Engineer: The target is a winged helix-turn-helix domain-containing protein from Gammaproteobacteria: ITLPRAAYEMLVAFVTNPGEILSRERLLRMLSARRVDNPDLRTVDVLIRRLRHKLRADLLVTQHGEGYFLAADVY

The starting antibody Fv is: VH: QVQLVQSGAEVKKPGSSVKVSCKASGGSLRGYNVSWVRQAPGQGLEWMGGIAVIAGRTNYAQKFQGRVTITADESSAYMELSSLRSEDTAVYYCATTPIDTDREAFDYWGQGTLVTVSS VL: DIQMTQSPSTLSASVGDRVTITCRASQNVNDILAWYQQKPGKAPNLLIYKADNLYTGVPSRFSGSGSGTEFTLTISSLQPDDLATYYCQQGFRGSTFGQGTKVEVK

The two are predicted to dock like this:
């Protein structure tokens, strides 16, 4: 149940920081600040995969070795 | 499925620059990060930097920041290394990782381009 | 920068042996760890991604394990075609390769 809400909150992070690269560590800090269940980097991976299932594959872009960004202006 | 074909070997003098190209055969680079990885003779692999082609966004290894420039279009990527020194003698590879996964691994590699820096 | 240290640097083994190569990261890289095989004069080939996922077309005698800072590549039964140098690579922050492990057959 909390995973759908956490995925939505992560999407909000990308939408409110358009074009900005959000690192896995930054995403983890953002999740940890809002949750009591002590999420880890695996939680970040799961939520990214879930967002990609709901978005077009090329909107949530992996920048190798840095993290993720929302590439809204490439269409 | 994508094949990467690189430009030919180069011999350069110290202080000059080199630009190596990497062409996607029969496809597009838009779905990829293209990285440049070099290997000095008898040595290991060293990542120099990369570009997320769809957005033109680059990142560089700190060691090469200021000397390397990576660019791309939909069919080709380029790496330019300036202020060449003898220790820049190496084989330079282009390599890809998809933008829509969290693999962060290099699945396709070019054949390599030997750059020799000698006086 | 995250340093990747492989051991051993060189390994001699017989056909049929189980071979294990280790890779240690200086910081937590989660499971963002890949293994490559490189033969002389050729580009590297991807073997394993995300620590333990076998890349398509790679023989099942190759496997990977680990997370965080300690990782292993295992060849369950060494074949002559496995003569090569093996590299680990992290992609969690920047991208860094281990120094390589040369596998020789006795």
């Amino acid at each position: 149940i909390t995973l759908p809400r956490a995925a939505y909150e992560m999407l909000v992070a990308f939408v409110t920081n358009p074009g900005e690269i959000l690192s896995r560590e930054r995403l983890l800090r953002m999740l940890s600040a809002r949750r009591v269940d002590n999420p880890d980097l695996r939680t970040v991976d799961v939520l990214i995969r879930r967002l990609r299932h709901k978005l077009r594959a090329d909107l949530l872009v992996t920048q190798h070795g840095e993290g993720y960004f929302l590439a809204a202006d490439v269409y | 499925q994508v094949q990467l074909v690189q430009s030919g070997a180069e011999v350069k003098k110290p202080g000059s620059s080199v630009k190596v190209s990497c062409k996607a055969s029969g496809g597009s680079l838009r779905g990829y990060n293209v990285s440049w990885v070099r290997q000095a003779p008898g040595q290991g692999l060293e990542w120099m930097g990369g570009i997320a082609v769809i957005a033109g966004r680059t990142n560089y290894a700190q060691k090469f920041q200021g000397r390397v420039t990576i660019t791309a279009d939909e069919s080709s990527a380029y790496m330019e290394l300036s202020s060449l020194r003898s220790e820049d003698t190496a084989v330079y590879y282009c390599a890809t990782t998809p933008i829509d996964t969290d693999r962060e691994a290099f699945d396709y590699w070019g054949q390599g381009t030997l750059v020799t820096v000698s006086s | 920068d995250i340093q990747m240290t492989q051991s051993p640097s060189t390994l001699s083994a017989s056909v049929g042996d189980r071979v294990t190569i280790t890779c240690r990261a200086s910081q937590n890289v989660n499971d963002i760890l890949a293994w490559y095989q490189q033969k002389p004069g050729k580009a590297p080939n991807l073997l394993i991604y995300k620590a333990d996922n076998l890349y398509t077309g790679v023989p099942s005698r190759f496997s990977g394990s680990g997370s965080g800072t300690e990782f292993t590549l295992t060849i369950s039964s060494l074949q002559p075609d496995d003569l090569a140098t093996y590299y680990c690579q992290q992609g969690f922050r920047g991208s860094t390769f281990g120094q390589g492990t040369k596998v020789e057959v006795k």

Analyst: All structures and binding effects here are computed, not measured.

Engineer: Numbering runs sequentially along each chain, with H: and L: marking the antibody's heavy and light chains and target residues unprefixed. H:Asp102 in CDR-H3 forms a salt bridge with Arg49. In CDR-L3, L:Gln89 grazes His64, and L:Phe92 rests against Arg24, Glu25 and Leu41. Is binding better with H:Asp102Asn, L:Gln89Glu and L:Phe92Val?

Analyst: No, it is predicted to be worse, so the start remains our reference. L:Glu89 gains a hydrogen bond to His64, but the salt bridge and aromatic packing disappear. Either loss could contribute.

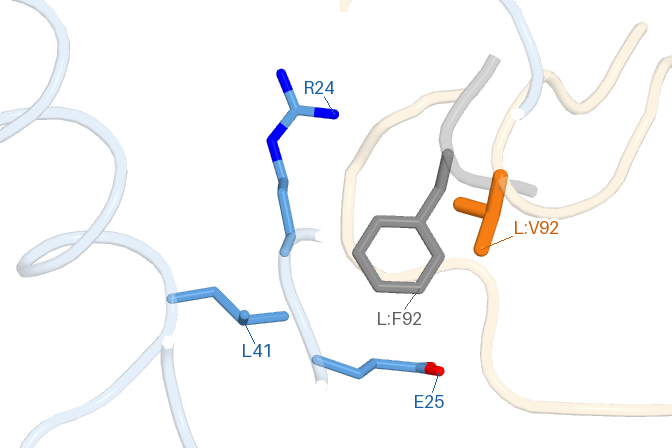
L:Phe92Val beside Arg24, Glu25 and Leu41, with the old side chain gray, the new one orange and target residues blue. Dashes in these pictures mark polar contacts in a single prediction; the text goes by what most predictions agree on, which may be fewer bonds.

Engineer: H:Asn33 in CDR-H1 hydrogen-bonds to the backbone of Thr62 and His64. Which way does binding move with H:Asn33Leu?

Analyst: Sharply downward in the prediction. No reliable pose emerges, but leucine's side chain cannot make those hydrogen bonds, which is a plausible cause.

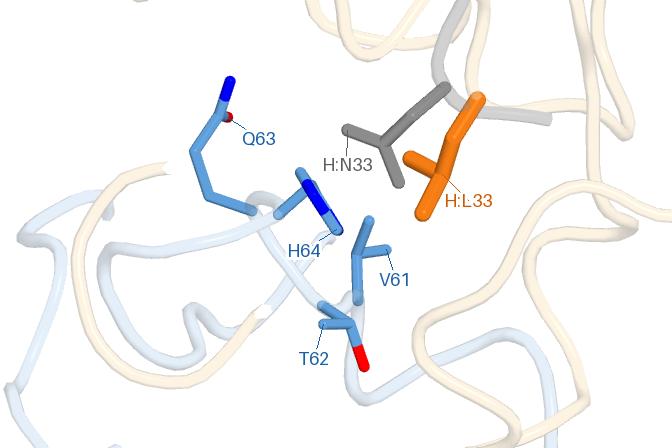
H:Asn33Leu beside Val61, Thr62, Gln63 and His64.

Engineer: H:Glu104 in CDR-H3 pairs with Arg24 and hydrogen-bonds to His64 and Gly65. In CDR-L1, L:Asn30 contacts Leu41 and Asp45, and L:Asp31 lies near Asp45. Do H:Glu104His, L:Asn30Lys and L:Asp31Asn together weaken or strengthen the grip?

Analyst: They greatly weaken the predicted grip. The pose shifts, taking H:His104 to Asp58, L:Lys30 to Gly19, Ile21 and Phe69, and L:Asn31 to Thr62 and Gln63. The more positive surface may suit the original site poorly, though no single mutation can be blamed.

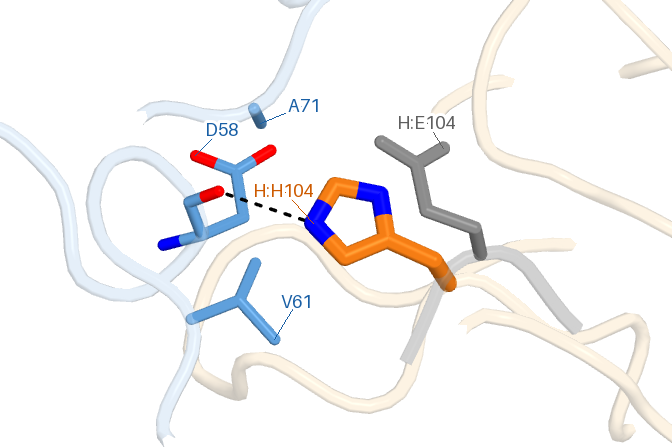
H:Glu104His beside Asp58, Val61 and Ala71, with the old binder laid onto the new pose.

Engineer: L:Asn30 hydrogen-bonds to Asp45. In CDR-L3, L:Arg93 forms a salt bridge with Glu25, and L:Gly94 bonds backbone to backbone with Gly65. If we swap in L:Asn30Ser, L:Arg93Tyr and L:Gly94Leu, does the antibody hold on any differently?

Analyst: Yes, it is predicted to hold on better, and this variant becomes the reference. L:Ser30 still touches Leu41 without bonding to Asp45, L:Tyr93 gives up the salt bridge and only brushes Gly65, and L:Leu94 keeps the backbone bond. These contacts do not explain the gain.

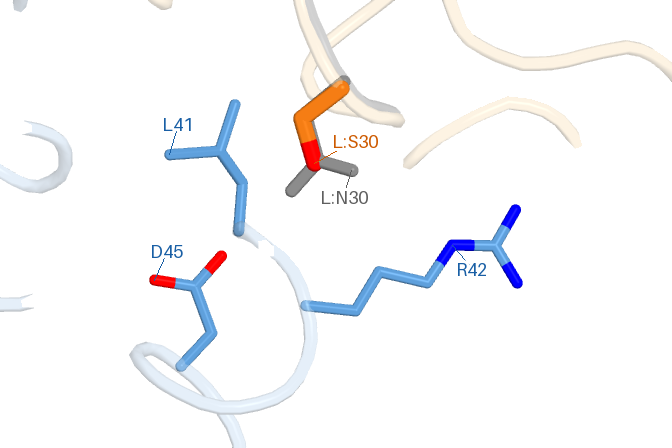
L:Asn30Ser beside Leu41, Arg42 and Asp45.

Engineer: H:Glu104 reaches Arg24, His64 and Gly65. What is the expected effect of H:Glu104Asp?

Analyst: Essentially none is expected, and glutamate stays. The shorter aspartate keeps its hydrogen bond and packing with His64 but loses Arg24 and Gly65. That suggests the Arg24 salt bridge is dispensable.

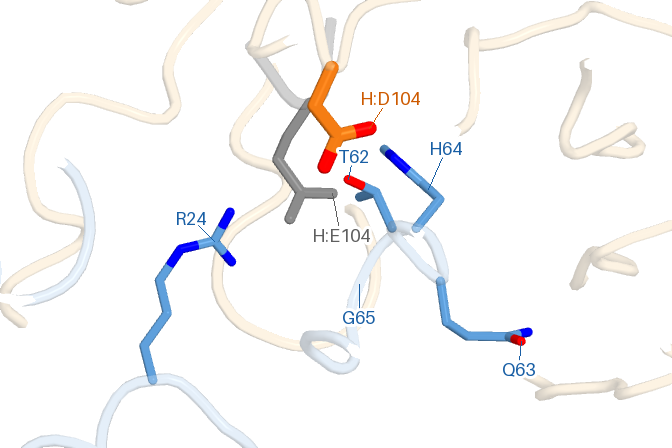
H:Glu104Asp beside Arg24, His64 and Gly65.

Engineer: L:Ser30 sits against Leu41, on a target helix. Would L:Ser30Leu hurt the grip?

Analyst: Yes, it would weaken predicted binding. Leucine also touches Leu41, but L:Phe92 loses its own contact there. A larger side chain may crowd its neighbour, even when its chemistry matches the target.

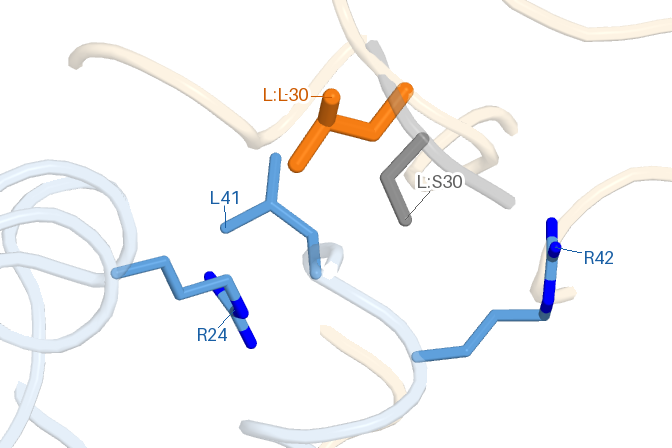
L:Ser30Leu beside Arg24, Leu41 and Arg42.

Engineer: H:Arg30 in CDR-H1 just reaches Tyr75, L:Gln89 grazes His64, and L:Phe92 covers Arg24, Glu25 and Leu41. Is binding better with H:Arg30Ile, L:Gln89Arg and L:Phe92Leu?

Analyst: No, it is computed to be far worse. H:Ile30 has no lasting contact, L:Arg89 still only grazes His64, and L:Leu92 keeps Arg24 and Leu41 but misses Glu25. L:Ser95 also stops packing against His64. Losing the ring or placing a bulky positive group near His64 could be responsible.

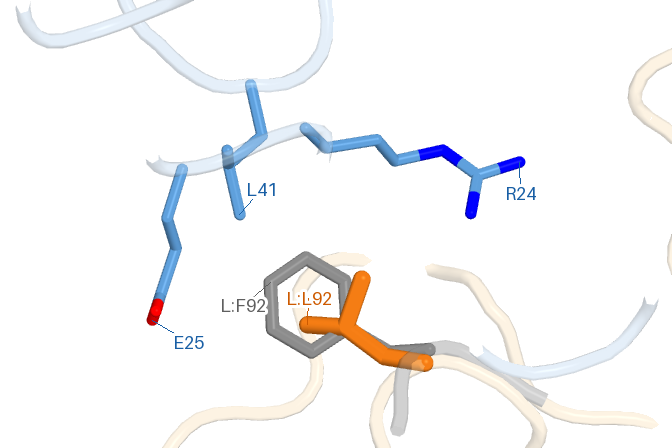
L:Phe92Leu beside Arg24, Glu25 and Leu41.

Engineer: H:Ile54 in CDR-H2 leans on Val61, in a target strand. In which direction does H:Ile54Val move binding?

Analyst: Neither way, according to the prediction, so isoleucine stays. Valine still meets Val61, and the smaller hydrophobic side chain seems sufficient.

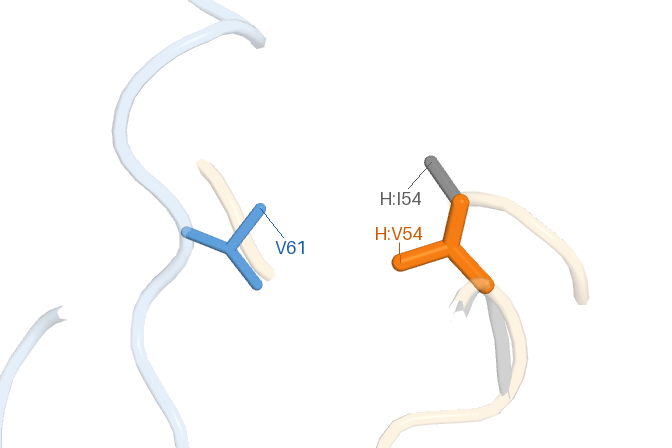
H:Ile54Val beside Val61.

Engineer: H:Asn59 in CDR-H2 hydrogen-bonds to Glu66 and the His64 backbone. Does H:Asn59His weaken or strengthen the grip?

Analyst: It weakens the modelled grip. Histidine retains Glu66 but loses the bond to His64, and H:Thr97 slips off His64 too. The compact amide probably bridges both partners in a way the ring cannot.

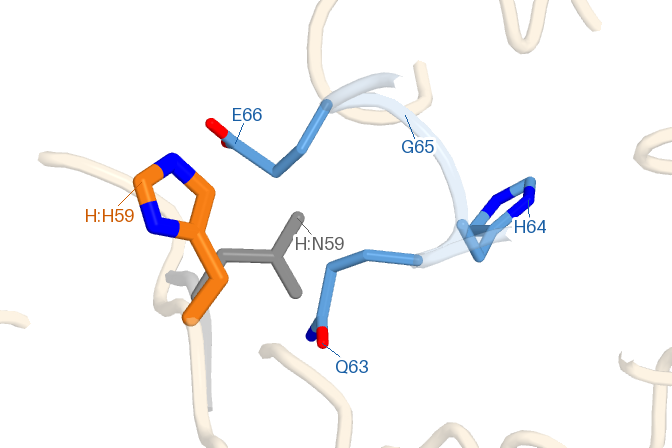
H:Asn59His beside Gln63, His64, Gly65 and Glu66.

Engineer: H:Arg57 in CDR-H2 lies across Ile21 and Phe69, hydrogen-bonds to the Gly19 backbone, and bonds to Gln63 through its own backbone. With H:Arg57Lys swapped in, is the hold any different?

Analyst: Not really; it is predicted to be about the same, and the reference keeps arginine. Lysine reproduces those contacts, probably because it also offers a long aliphatic stem ending in a hydrogen-bond donor.

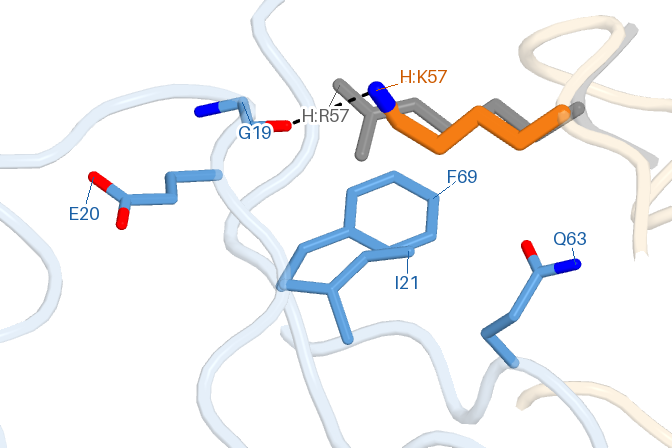
H:Arg57Lys beside Gly19, Ile21, Gln63 and Phe69.

Engineer: H:Thr101 in CDR-H3 hydrogen-bonds to Thr62 through its own backbone. What effect should we expect from H:Thr101Ala?

Analyst: It is expected to diminish binding. Alanine loses that bond and only skims Arg52 and Thr62. The threonine side chain may help indirectly, by holding the loop's backbone in place.

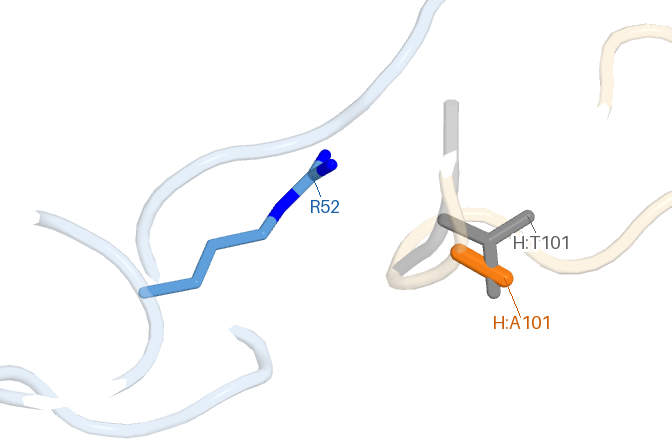
H:Thr101Ala beside Arg52.

Engineer: H:Asn33 bonds to the backbone of Thr62 and His64, H:Thr101 bonds to Thr62, and L:Asn28 in CDR-L1 brushes Leu41. Would H:Asn33Ala, H:Thr101Gln and L:Asn28Val hurt the grip?

Analyst: Yes, predicted binding falls steeply. H:Gln101 preserves the backbone bond, but H:Ala33 and L:Val28 make no stable contact, and H:Asn59 loses its bond to Glu66. Removal of H:Asn33 is a likely contributor given the leucine result, although this variant does not isolate it.

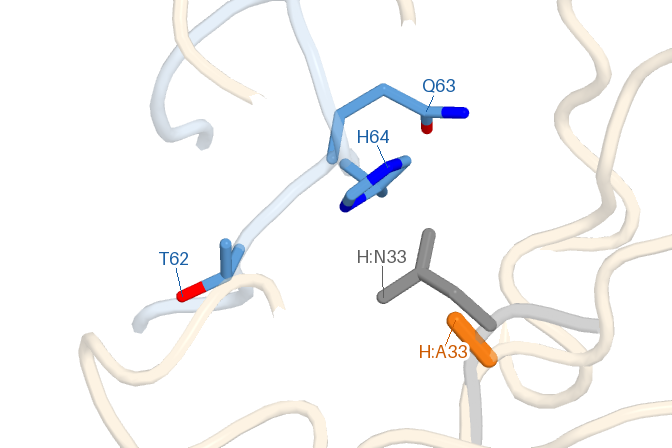
H:Asn33Ala beside Thr62, Gln63 and His64.

Engineer: L:Ser95 in CDR-L3 nestles against His64 and hydrogen-bonds to it. Does the antibody bind better with L:Ser95Lys?

Analyst: No, far worse in the prediction. Lysine keeps both contacts, but H:Asn33 loses its bond to His64 and the framework residue H:Trp47 no longer touches that histidine. The long, charged side chain probably disrupts the pocket around His64.

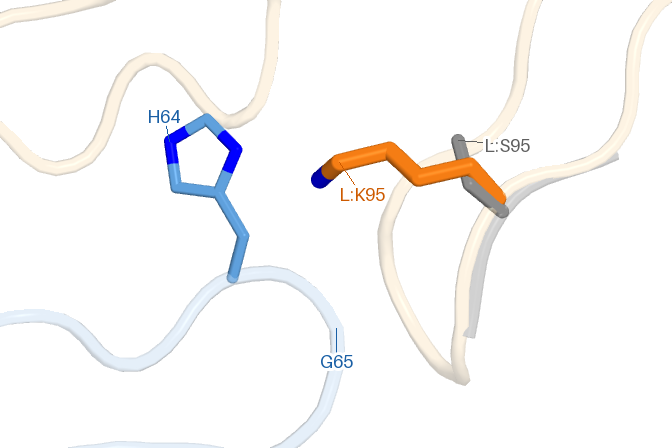
L:Ser95Lys beside His64 and Gly65.

Engineer: H:Asp102 pairs with Arg49 while touching the similarly charged Asp45. Which way does binding go with H:Asp102Arg?

Analyst: Downward, by a large predicted margin. Arginine forms a salt bridge with Asp45 and touches Tyr68, but the Arg49 pairing is gone. With Arg24, Arg49 and Arg52 nearby, this spot seems to prefer an acid, which also fits the earlier variant containing H:Asp102Asn.

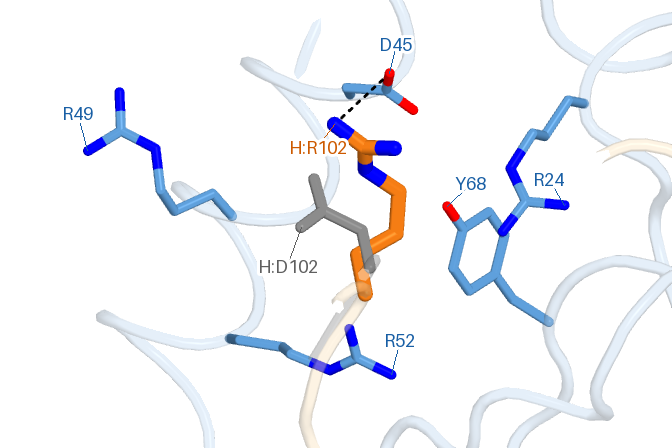
H:Asp102Arg beside Arg24, Asp45, Arg49, Arg52 and Tyr68.

Engineer: H:Arg57 contacts Gly19, Ile21, Gln63 and Phe69, L:Ser30 touches Leu41, and L:Leu94 shares a backbone bond with Gly65. Do H:Arg57Lys, L:Ser30Tyr and L:Leu94Gly weaken or strengthen the grip?

Analyst: They are predicted to weaken it. Those contacts all survive, but L:Ile32 loses Arg24. Since H:Arg57Lys is neutral alone, suspicion falls on the light chain, where tyrosine may be too bulky or glycine may loosen CDR-L3.

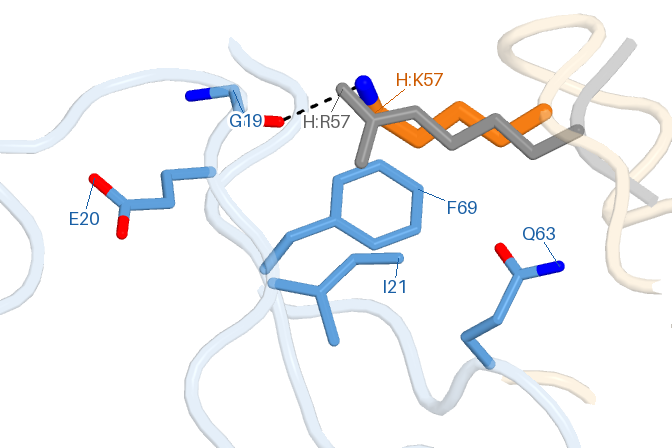
H:Arg57Lys beside Gly19, Glu20, Ile21, Gln63 and Phe69.

Engineer: H:Ile99 in CDR-H3 rests on Val61, and its backbone hydrogen-bonds to Arg52 and Thr62. If we swap in H:Ile99Glu, does the hold change?

Analyst: Yes, the modelled hold improves, and this variant becomes the reference. Glutamate makes the same contacts, so they do not explain the gain. Its charge may complement nearby Arg52, though no salt bridge appears.

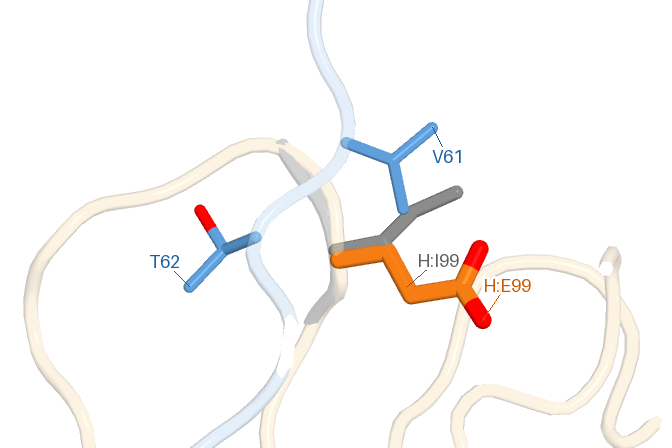
H:Ile99Glu beside Val61 and Thr62.

Engineer: H:Arg57 spans Gly19, Ile21 and Phe69, L:Asp31 now forms a salt bridge with Arg42, and L:Phe92 covers Arg24, Glu25 and Leu41. Would H:Arg57Thr, L:Asp31Ser and L:Phe92Asn hurt the grip?

Analyst: Yes, predicted binding is far weaker, and the pose is too uncertain to assign contacts. Removing a long side chain, a charge and an aromatic ring plausibly undermines several patches at once, but their shares cannot be separated.

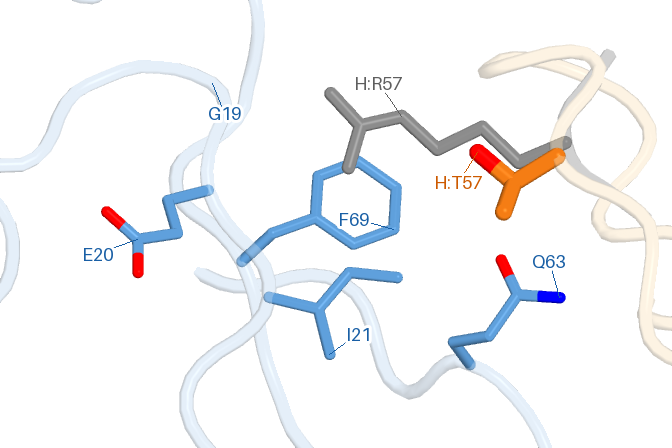
H:Arg57Thr beside Gly19, Ile21, Gln63 and Phe69, with the variant laid onto the earlier design's pose.

Engineer: Which design comes out best overall?

Analyst: The one carrying L:Asn30Ser, L:Arg93Tyr, L:Gly94Leu and H:Ile99Glu. It is predicted to bind far better than the start, with a confidently modelled interface. Its sequence is: VH: QVQLVQSGAEVKKPGSSVKVSCKASGGSLRGYNVSWVRQAPGQGLEWMGGIAVIAGRTNYAQKFQGRVTITADESSAYMELSSLRSEDTAVYYCATTPEDTDREAFDYWGQGTLVTVSS VL: DIQMTQSPSTLSASVGDRVTITCRASQNVSDILAWYQQKPGKAPNLLIYKADNLYTGVPSRFSGSGSGTEFTLTISSLQPDDLATYYCQQGFYLSTFGQGTKVEVK

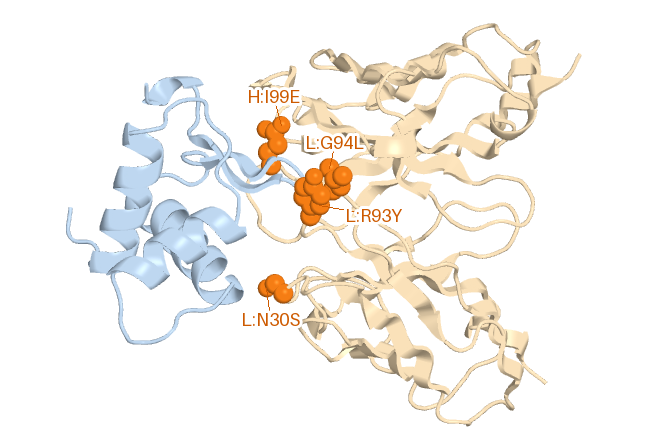
The final complex, with the target pale blue, the binder pale orange and side chains that differ from the start as orange spheres.

Engineer: What does this target want from a binder?

Analyst: The predictions favor a close, hydrogen-bonded fit along Val61 to Glu66, centred on His64. That means compact amides at H:Asn33 and H:Asn59 and a small polar residue at L:Ser95, with H:Trp47 and H:Phe106 lining the pocket. In CDR-H3, they favor acids at H:Glu99 and at H:Asp102, opposite Arg49, and threonine over alanine at H:Thr101.

Against the target's helices, they favor keeping L:Ser30 small. They also appear to favor the ring of L:Phe92 and the pair L:Tyr93 and L:Leu94, though that evidence comes only from combined mutations. There is room for valine at H:Ile54, lysine at H:Arg57 or aspartate at H:Glu104.

The predictions argue against crowding His64, removing hydrogen bonds to the target's backbone there, adding bulk beside Leu41, or putting a positive charge in place of the acid facing Arg49.